The target is a PilZ domain-containing protein from Alphaproteobacteria, and the sequence here may be one domain of a longer chain. Many PilZ domains bind the bacterial second messenger cyclic di-GMP.

Target sequence: MAGGAQLSVTDMRRSTRHPVDYPVIGEHRDRGDLRLHVCNISAHGFMVDEVPELARGDRVIIRLPIVGRIEAYCIWTTDDRAGFQFERIIRVDQFEDMIRELQPNPRLRRRS

The binder is a nanobody of 122 residues. Both chains are numbered sequentially from their first residue, not by an antibody scheme.

Starting binder: QVQLQESGGGLVQAGGSLRLSCAASGSLGSLYITGWYRQAPGKEREFVATINIDGDTVYADSVKGRFTISRDNAKNTVYLQMNSLKPEDTAVYYCAVIVFSDSGYRDSTEYWGQGTQVTVSS

Structure prediction before any mutation:
Amino acid sequence: MAGGAQLSVTDMRRSTRHPVDYPVIGEHRDRGDLRLHVCNISAHGFMVDEVPELARGDRVIIRLPIVGRIEAYCIWTTDDRAGFQFERIIRVDQFEDMIRELQPNPRLRRRS
Amino acid sequence: QVQLQESGGGLVQAGGSLRLSCAASGSLGSLYITGWYRQAPGKEREFVATINIDGDTVYADSVKGRFTISRDNAKNTVYLQMNSLKPEDTAVYYCAVIVFSDSGYRDSTEYWGQGTQVTVSS
């Protein structure tokens, strides 16, 4: 896909979030395995809900389809949600394939 | 509509310092997180640091203790002070802002700048 030079500052300023329903084990270095539920994901990061004991700066390793194991840093928390940024941005080709795996209803992905 | 412009990059000797700036234009609203990322030649873009509206920070392990993120709310500008620079820090540095539409953090929009080159010579 040719794109870098045609991506304006405006186009680079937003990335599409994708709603997902993805339970996953997050490996935490100090607290062991955590059960996470990823409800939202982009190439840059993800959001989980029902997270009992996460703080900003916490690191987890999760396994994503296609991408495999990837580490992420917690950058915000609320009472019932937390946001993570991946340690690296997922390549667009891997991201597209991963989203196909994570969204089993293709009709919900239709653009219009 | 948010636009981000990075500045302050350049060429510096190993052990030196640079200060990057990220100026935001447009409305960020009341709930957002600003961050820095970097991309070295042949590598994926990687996380460097973030700062939220309360001033709380998160740093990647590779820069902790050497880099400091800070914010000037009056100027809508976030800074990355980079000390003790190493050749491995050579990269294009990108500013990003995650803007949240409500206090529940349910909806977000990510904005990215065009990047500023940092080159650290050995």

The site on the target is a strand surface edged with positive charge. Tyr73, Ile75 and Trp76 offer greasy and aromatic surface, Gln85 and His44 add polar groups, and arginines crowd the rim: Arg56 and Arg59 on one side, Arg88 and Arg91 on another, Arg13, Arg14, Arg17 and Arg81 elsewhere. The starting binder covers the strands with Ile33, Val58 and Phe100, sets Asp56 and Asp61 against Arg56 and Arg59, and runs its framework residues Arg45 and Phe47 along the target's 87–89 stretch. Everything reported below, structures and outcomes alike, is a computed prediction; nothing has been measured. Each trial starts from the current lead, and its swaps are carried forward only if the result is predicted to be better.

Trial 1 makes three swaps in CDR3, the binder's longest loop: Ile98Phe, Ser101Tyr and Ser108Glu. In the starting binder, Ile98 lightly brushes the target's Ile75 and Gln85, Ser108 grazes Arg17, and Ser101 touches nothing steadily. Once all three are made, the binder is predicted to grip the target far more loosely than the current lead does. The model finds no placement it trusts, so there are no new contacts to read. Glu108 could in principle suit Arg17, so the contacts leave the result unexplained, and the three swaps can't be told apart.

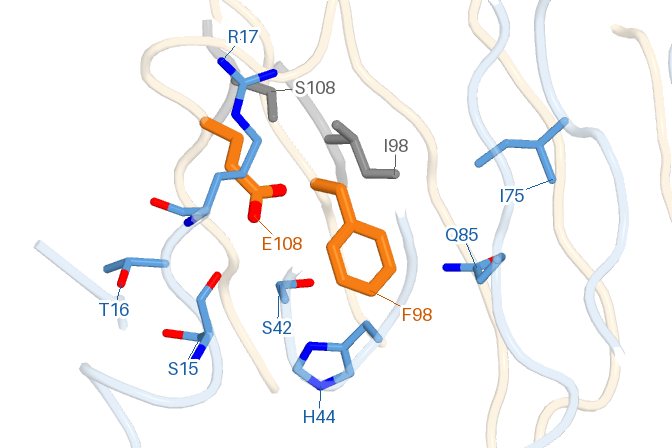
Close-up of Ile98Phe and Ser108Glu near the target's Arg17, His44, Ile75 and Gln85, with the old side chains gray, the new ones orange and the target's residues blue. Only one of the repeated predictions is pictured each time, with dashes for its possible hydrogen bonds; the text follows the consensus of the predictions, so the two can differ.

Trial 2 is a single swap in CDR2, Asp56Arg. Asp56 packs against the target's Arg56 and forms a salt bridge with it. In the Asp56Arg variant, recognition of the target is predicted to be poorer than in the current lead. No reliable pose emerges. The likely reason is charge: an attractive pair becomes two arginines that should repel.

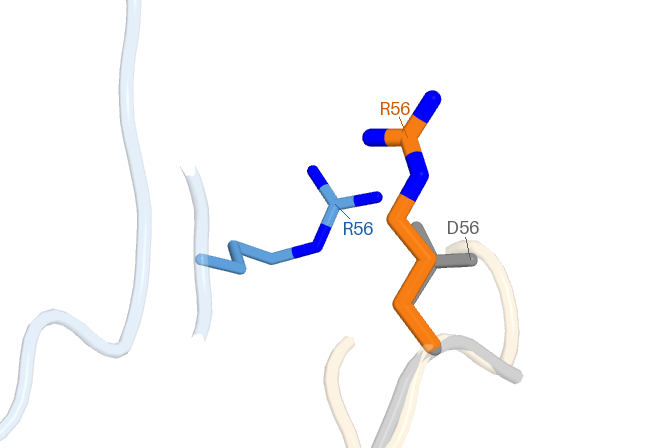
Close-up of Asp56Arg beside the target's Arg56, with the variant laid onto the earlier design's pose.

Trial 3 turns to CDR3 with Tyr105Arg. Tyr105 packs on the target's Trp76 and Thr78. With Arg105, the binder likely ranks above the current lead, and the swap is carried forward. The contacts don't show why: Arg105 only skims the target's Asn40 and Met47, and the binder's Trp112 gives up its packing on His44. The gain is a prediction without a visible cause.

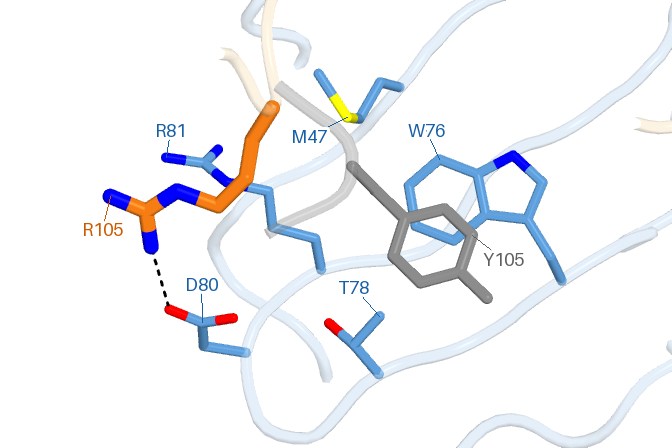
Close-up of Tyr105Arg near the target's Met47, Trp76, Thr78, Asp80 and Arg81.

Trial 4 makes one CDR2 swap, Val58Thr. Val58 packs against the target's Arg56, Gly57, Tyr73 and Ile75. Once the swap is made, the binder is expected to hold the target far more loosely than the current lead does. The modelled pose is no longer dependable. Threonine is close to valine in size but more polar, so the loss probably reflects a hydroxyl replacing greasy surface beside Tyr73 and Ile75.

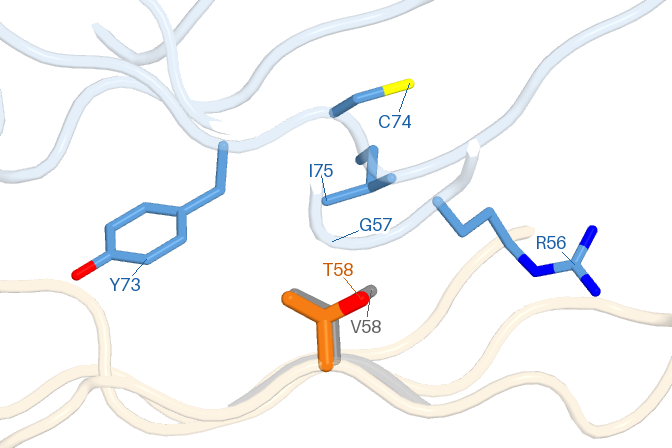
Close-up of Val58Thr against the target's Arg56, Gly57, Tyr73 and Ile75, with the variant laid onto the earlier design's pose.

Trial 5 is Ile98Arg in CDR3. In the current lead, Ile98 packs on the target's His44. In the Ile98Arg variant, recognition of the target is predicted to be far poorer than in the current lead. The model can't place the variant with confidence. A long, charged side chain probably fits badly where a compact hydrophobic one was packed.

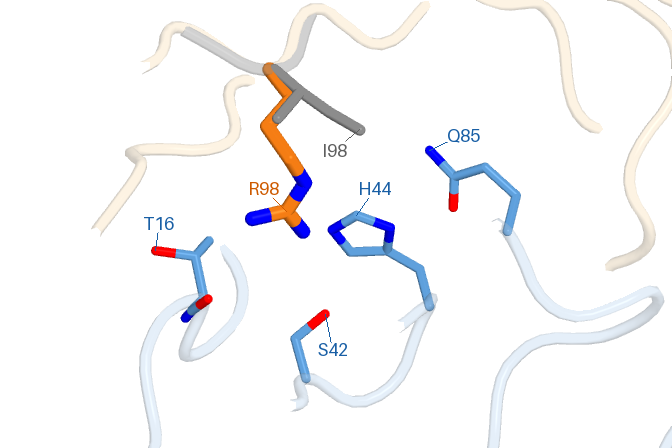
Close-up of Ile98Arg near the target's Thr16, Ser42, His44 and Gln85, with the variant laid onto the earlier design's pose.

Trial 6 changes three residues toward the end of CDR3: Ser108Tyr, Glu110Tyr and Tyr111Leu. Ser108 grazes the target's Arg17, Glu110 packs on His44 and hydrogen-bonds to it, and Tyr111 lightly meets Thr10 and Met12. With all three swaps, the binder likely ranks far below the current lead. Its pose is too uncertain to yield contacts. Removing the charge of Glu110 may cost the His44 interaction, but the trio doesn't reveal which swap matters.

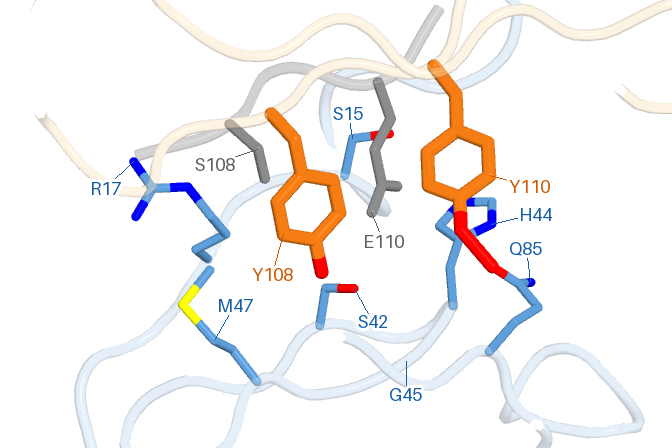
Close-up of Ser108Tyr and Glu110Tyr near the target's Ser15, Arg17, His44 and Met47.

Trial 7 returns to CDR2 with Asp56Asn, at the position that packs on and salt-bridges the target's Arg56. Once the swap is made, the binder is predicted to grip the target about as tightly as the current lead does, so aspartate stays. Asn56 still packs on Arg56 but has no charge to pair with it. Two new side-chain hydrogen bonds, from the binder's Asn52 to the backbone of Ile75 and from its Ser108 to the backbone of Ser15, may offset that loss.

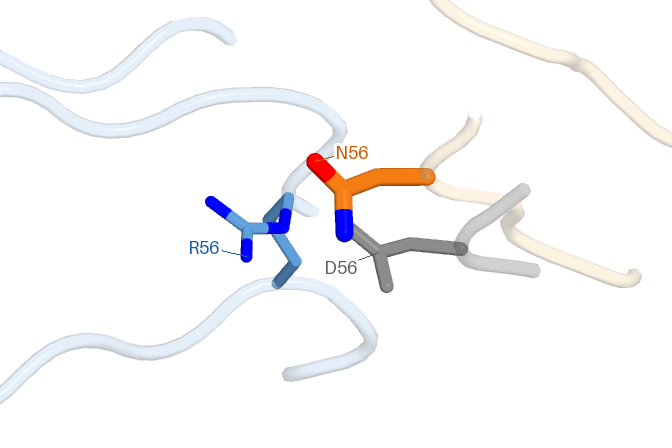
Close-up of Asp56Asn beside the target's Arg56.

Trial 8 combines Asp56Ser in CDR2 with Asp107Leu and Tyr111Ile in CDR3. Asp56 salt-bridges the target's Arg56, Asp107 does the same with Arg17, and Tyr111 has slight contact with Thr10 and Met12. In this triple variant, recognition of the target is predicted to be far poorer than in the current lead. No trustworthy pose remains. Two negative charges that faced arginines are gone, which plausibly hurts, though the share owed to each swap is unknown.

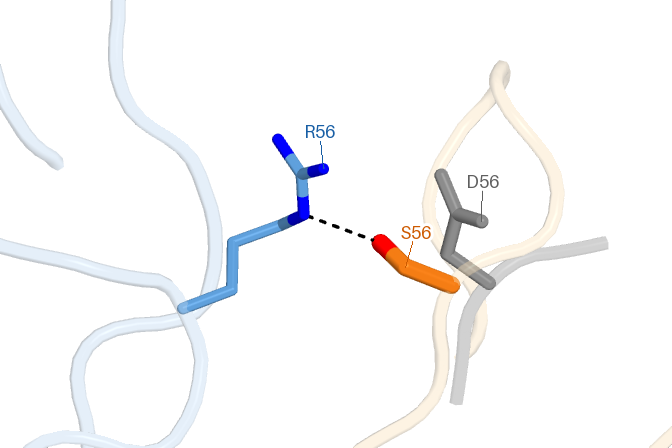
Close-up of Asp56Ser beside the target's Arg56.

Trial 9 makes three CDR3 swaps: Ile98Leu, Arg105Val and Arg106Val. Ile98 packs on the target's His44, and Arg105 skims Asn40 and Met47. Arg106 does more: it salt-bridges Asp49, packs on Met47 and hydrogen-bonds to Asn40 through its backbone, while sitting near the like-charged Arg81. With these swaps, the binder likely ranks alongside the current lead, and none is carried forward. The binder settles differently. Leu98 packs on His44 and Ile89, while Val105 and Val106 make only light contact. The binder's Tyr37 and Thr50 gain hydrogen bonds to the target's backbone, but its Glu44 loses a salt bridge with Arg88. Gains and losses may roughly cancel.

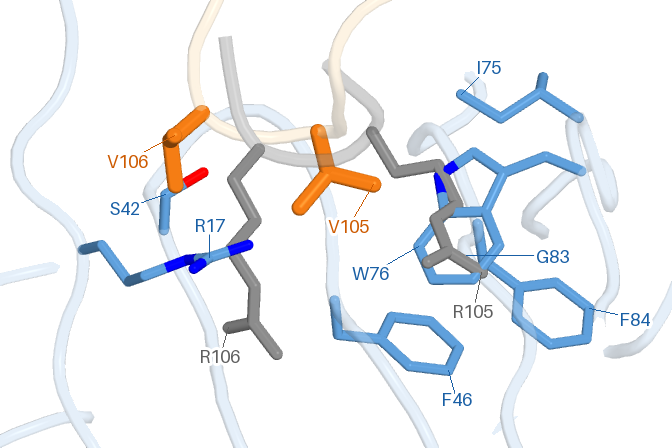
Close-up of Arg105Val and Arg106Val near the target's Arg17, Ser42 and Trp76, with the old binder laid onto the new pose.

Trial 10 swaps Arg105Lys, Arg106Glu and Glu110Gln, all in CDR3. Arg105 has only light contact with Asn40 and Met47, Arg106 salt-bridges the target's Asp49, and Glu110 hydrogen-bonds to His44. Once all three are made, the binder is expected to grip the target far more loosely than the current lead does. The predicted pose can't be relied on. Glu106 would face Asp49 with like charge, a plausible cost, but the swaps were made together.

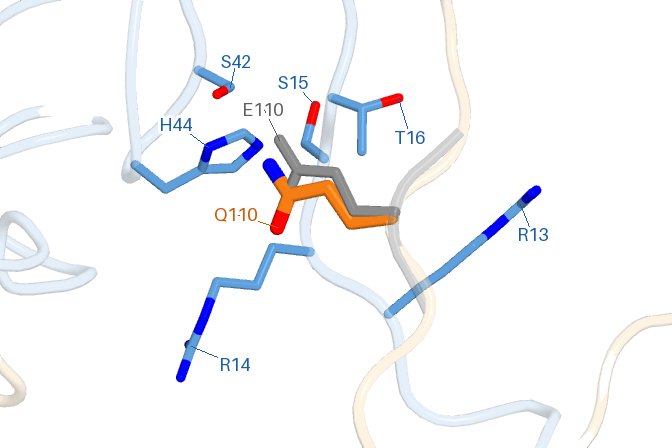
Close-up of Glu110Gln near the target's Arg13, Arg14, Ser15 and His44, with the variant laid onto the earlier design's pose.

Trial 11 is Val58Ala in CDR2, where valine packs on the target's Arg56, Gly57, Tyr73 and Ile75. In the Val58Ala variant, recognition of the target is predicted to be far poorer than in the current lead. Again the model commits to no pose. Alanine is nonpolar but smaller, so it probably leaves part of this surface unfilled.

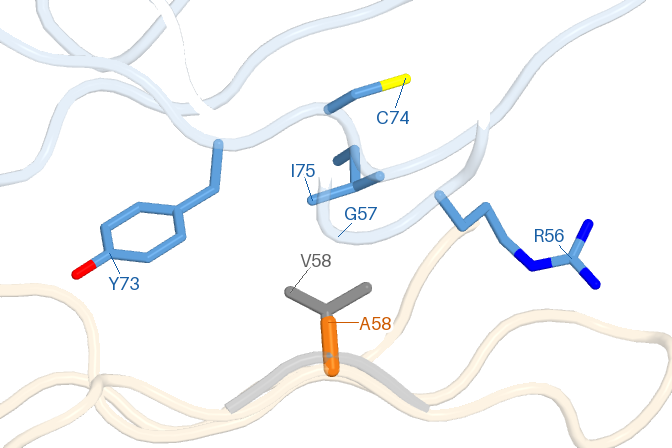
Close-up of Val58Ala against the target's Arg56, Gly57, Tyr73 and Ile75, with the variant laid onto the earlier design's pose.

Trial 12 joins Thr50Pro in CDR2 to Arg106Thr and Glu110Leu in CDR3. Thr50 barely reaches the target's Ile75, Arg106 salt-bridges Asp49 and packs on Met47, and Glu110 packs on and hydrogen-bonds to His44. With this trio, the binder likely ranks far below the current lead. Its contacts can't be read from so unsure a pose. Threonine can't replace arginine's charge opposite Asp49, which may contribute, but no single swap can be blamed.

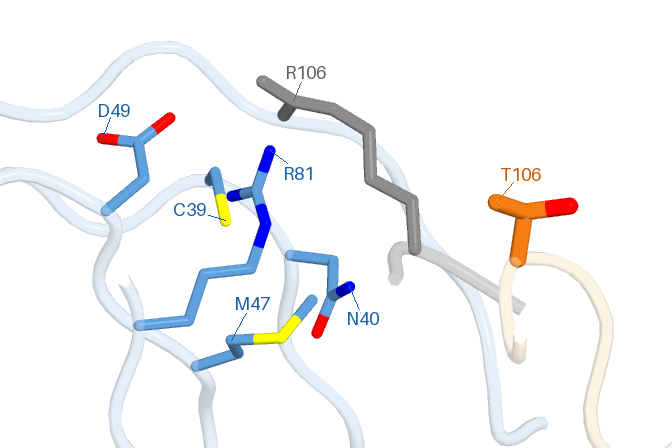
Close-up of Arg106Thr near the target's Asn40, Met47, Asp49 and Arg81, with the variant laid onto the earlier design's pose.

Trial 13 makes Thr50Asn in CDR2 and Ile98Tyr and Arg105Pro in CDR3. Thr50 has faint contact with the target's Ile75, Ile98 packs on His44, and Arg105 skims Asn40 and Met47. Once these are made, the binder is predicted to hold the target far more loosely than the current lead does. No firm pose comes out of the model. Tyrosine is much bulkier than isoleucine and may not fit against His44, though the other two swaps could matter as much.

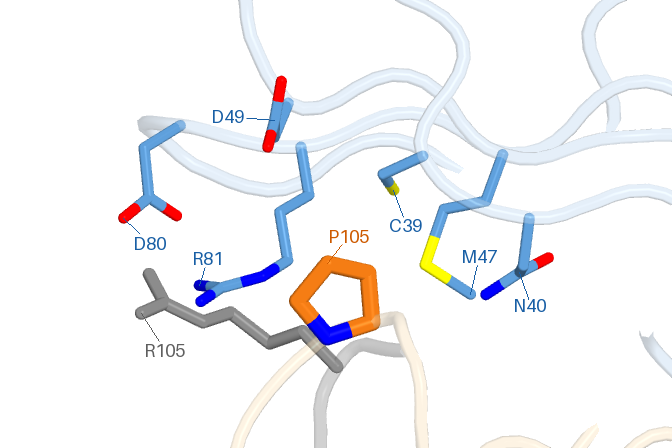
Close-up of Arg105Pro near the target's Asn40, Met47, Asp49 and Arg81.

Trial 14 swaps Ile98Gln, Phe100Leu and Thr109His in CDR3. Ile98 packs on the target's His44, Phe100 on Trp76, and Thr109 just reaches Arg13. In this variant, recognition of the target is predicted to be far poorer than in the current lead. The placement is too doubtful to interpret. Leu100 lacks the aromatic ring that met Trp76, a possible cost that this trio can't isolate.

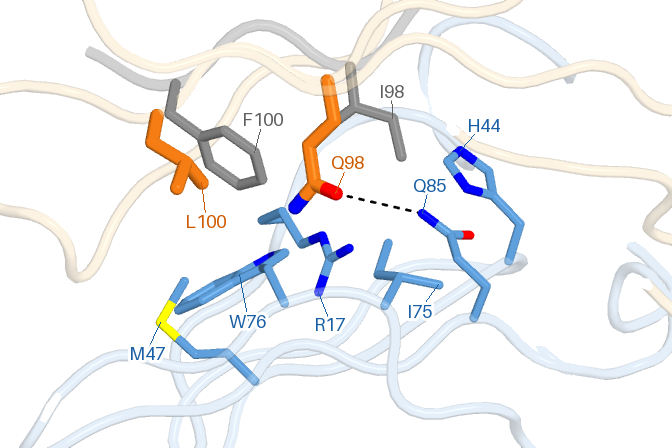
Close-up of Ile98Gln and Phe100Leu near the target's His44, Ile75, Trp76 and Gln85.

Trial 15 combines Tyr32His in CDR1 with Ser101Lys and Glu110Met in CDR3. Tyr32 and Ser101 have no steady contact with the target, while Glu110 packs on His44 and hydrogen-bonds to it. With these swaps, the binder likely ranks far above the current lead, and all three are carried forward. The pose shifts. His32 and Lys101 still touch nothing steadily, Met110 keeps the packing on His44 without the hydrogen bond, and the binder's Glu44 loses its salt bridge with Arg88. These contacts don't account for so large a gain, and the credit can't be divided.

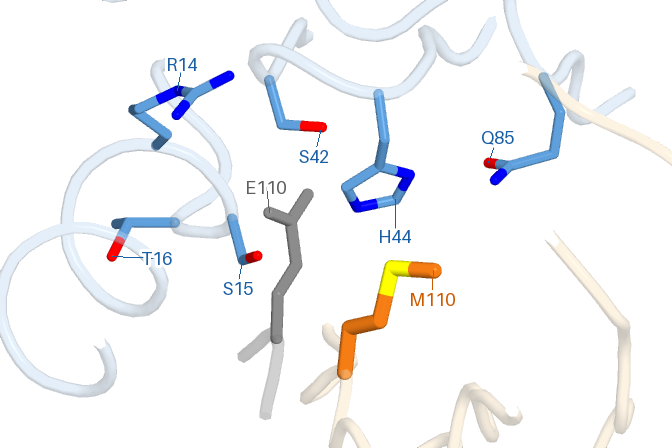
Close-up of Glu110Met near the target's Arg14, Ser15, His44 and Gln85.

Trial 16 makes Val58Arg in CDR2 and Arg105Lys and Met110Leu in CDR3. In the shifted pose, Val58 packs on the target's Gly57, Tyr73 and Ile75, Arg105 on Trp76, and Met110 on His44. Once all three are made, the binder is expected to grip the target far more loosely than the current lead does. The model offers no pose worth reading. Arg58 would bring positive charge close to the target's Arg56, a likely problem, but the other swaps may also contribute.

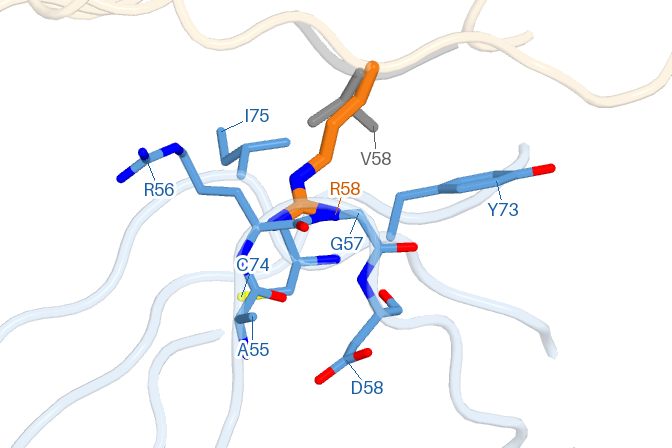
Close-up of Val58Arg near the target's Arg56, Gly57, Tyr73 and Ile75, with the variant laid onto the earlier design's pose.

Trial 17 is Phe100Glu alone, in CDR3, where phenylalanine packs on the target's Trp76. In the Phe100Glu variant, recognition of the target is predicted to be far poorer than in the current lead. Glu100 has only marginal contact with Trp76. A charged side chain probably makes a poor substitute for an aromatic one against tryptophan.

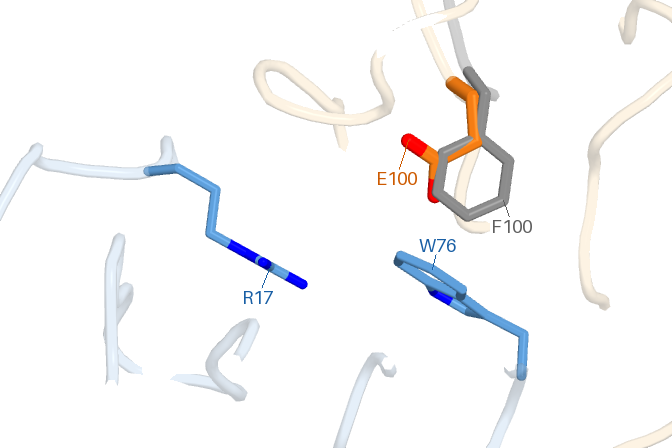
Close-up of Phe100Glu near the target's Arg17 and Trp76.

Trial 18 is Arg106Lys in CDR3. In the current lead, Arg106 sits near the target's Arg81, like charge beside like. With Lys106, the binder likely ranks alongside the current lead, and arginine stays. Lys106 keeps the same positive charge near Arg81 and now packs on it. The binder's Glu44 gains a salt bridge with Arg88, while its Gly104 loses a backbone hydrogen bond to Arg81, so the changes may balance.

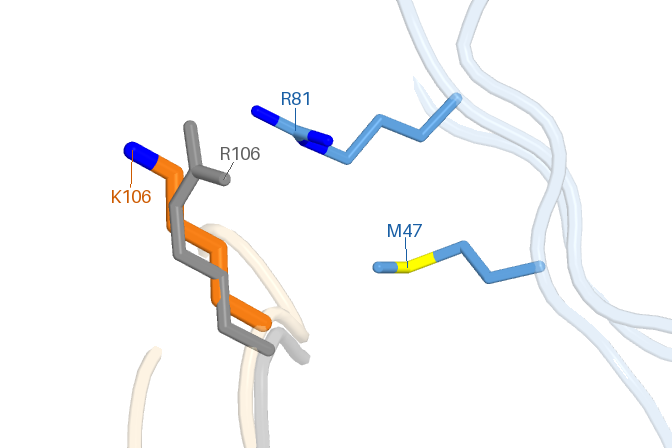
Close-up of Arg106Lys near the target's Met47 and Arg81.

Trial 19 is Ile53Thr in CDR2, at a residue with no steady contact with the target. Once the swap is made, the binder is predicted to grip the target about as tightly as the current lead does, and isoleucine stays. Thr53 also makes no steady contact, which fits the level result, although the binder's Glu44 gains a salt bridge with Arg88.

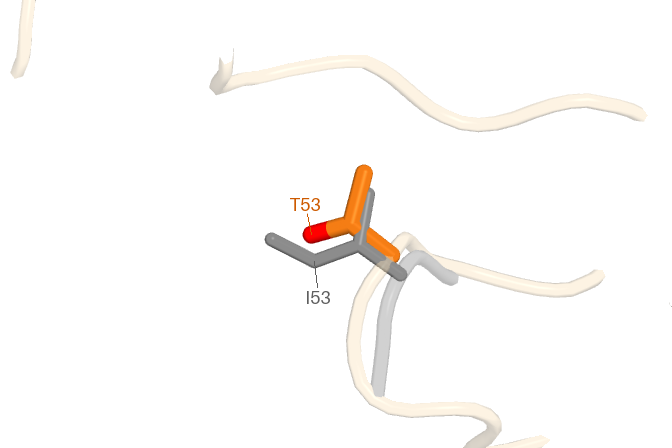
Close-up of Ile53Thr, with no target residue close enough to be drawn.

The best design overall is therefore the lead from trial 15, which carries Tyr105Arg, Tyr32His, Ser101Lys and Glu110Met. It is predicted to bind far better than the starting binder, and its modelled interface is held with moderate confidence.

Final binder: QVQLQESGGGLVQAGGSLRLSCAASGSLGSLHITGWYRQAPGKEREFVATINIDGDTVYADSVKGRFTISRDNAKNTVYLQMNSLKPEDTAVYYCAVIVFKDSGRRDSTMYWGQGTQVTVSS

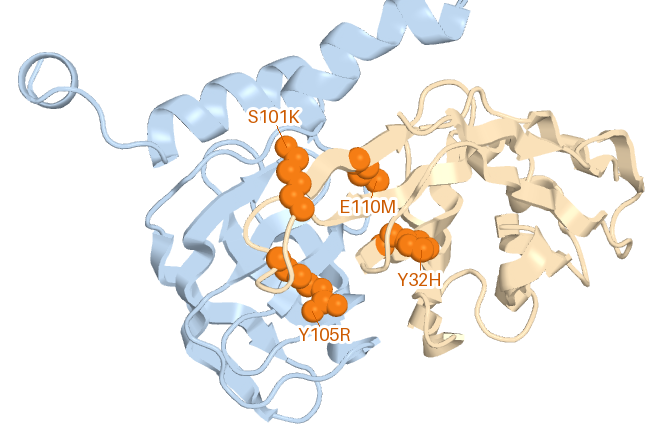
The whole final complex, with the target pale blue, the binder pale orange and the side chains that differ from the start shown as orange spheres.

What this target wants, as far as the predictions go, is a greasy center with well-placed charge around it. Position 58 of the binder favors valine against Tyr73 and Ile75: alanine and threonine each fail alone, and arginine fails in a group. Position 100 favors an aromatic side chain against Trp76; glutamate fails alone, and leucine only in company. Position 98 favors a compact hydrophobic residue near His44. Arginine fails there alone, and leucine is tolerated within a trio that ranks level, while phenylalanine, tyrosine and glutamine appear only in groups that fail.

At the rim, position 56 should avoid positive charge facing Arg56. Aspartate and asparagine rank level, so the salt bridge seems helpful but not essential. Position 105 favors arginine over tyrosine, for reasons the contacts don't show. Position 106 accepts lysine alone and valine within a trio, so its arginine looks replaceable. Methionine at 110 belongs to the winning trio, but its own share is unproven, as are those of His32 and Lys101. The framework contacts from Tyr37, Glu44, Arg45, Phe47 and Asp61 were never varied; keeping them is the cautious choice, not a tested one. The most useful next step would be to try the three swaps of trial 15 one at a time.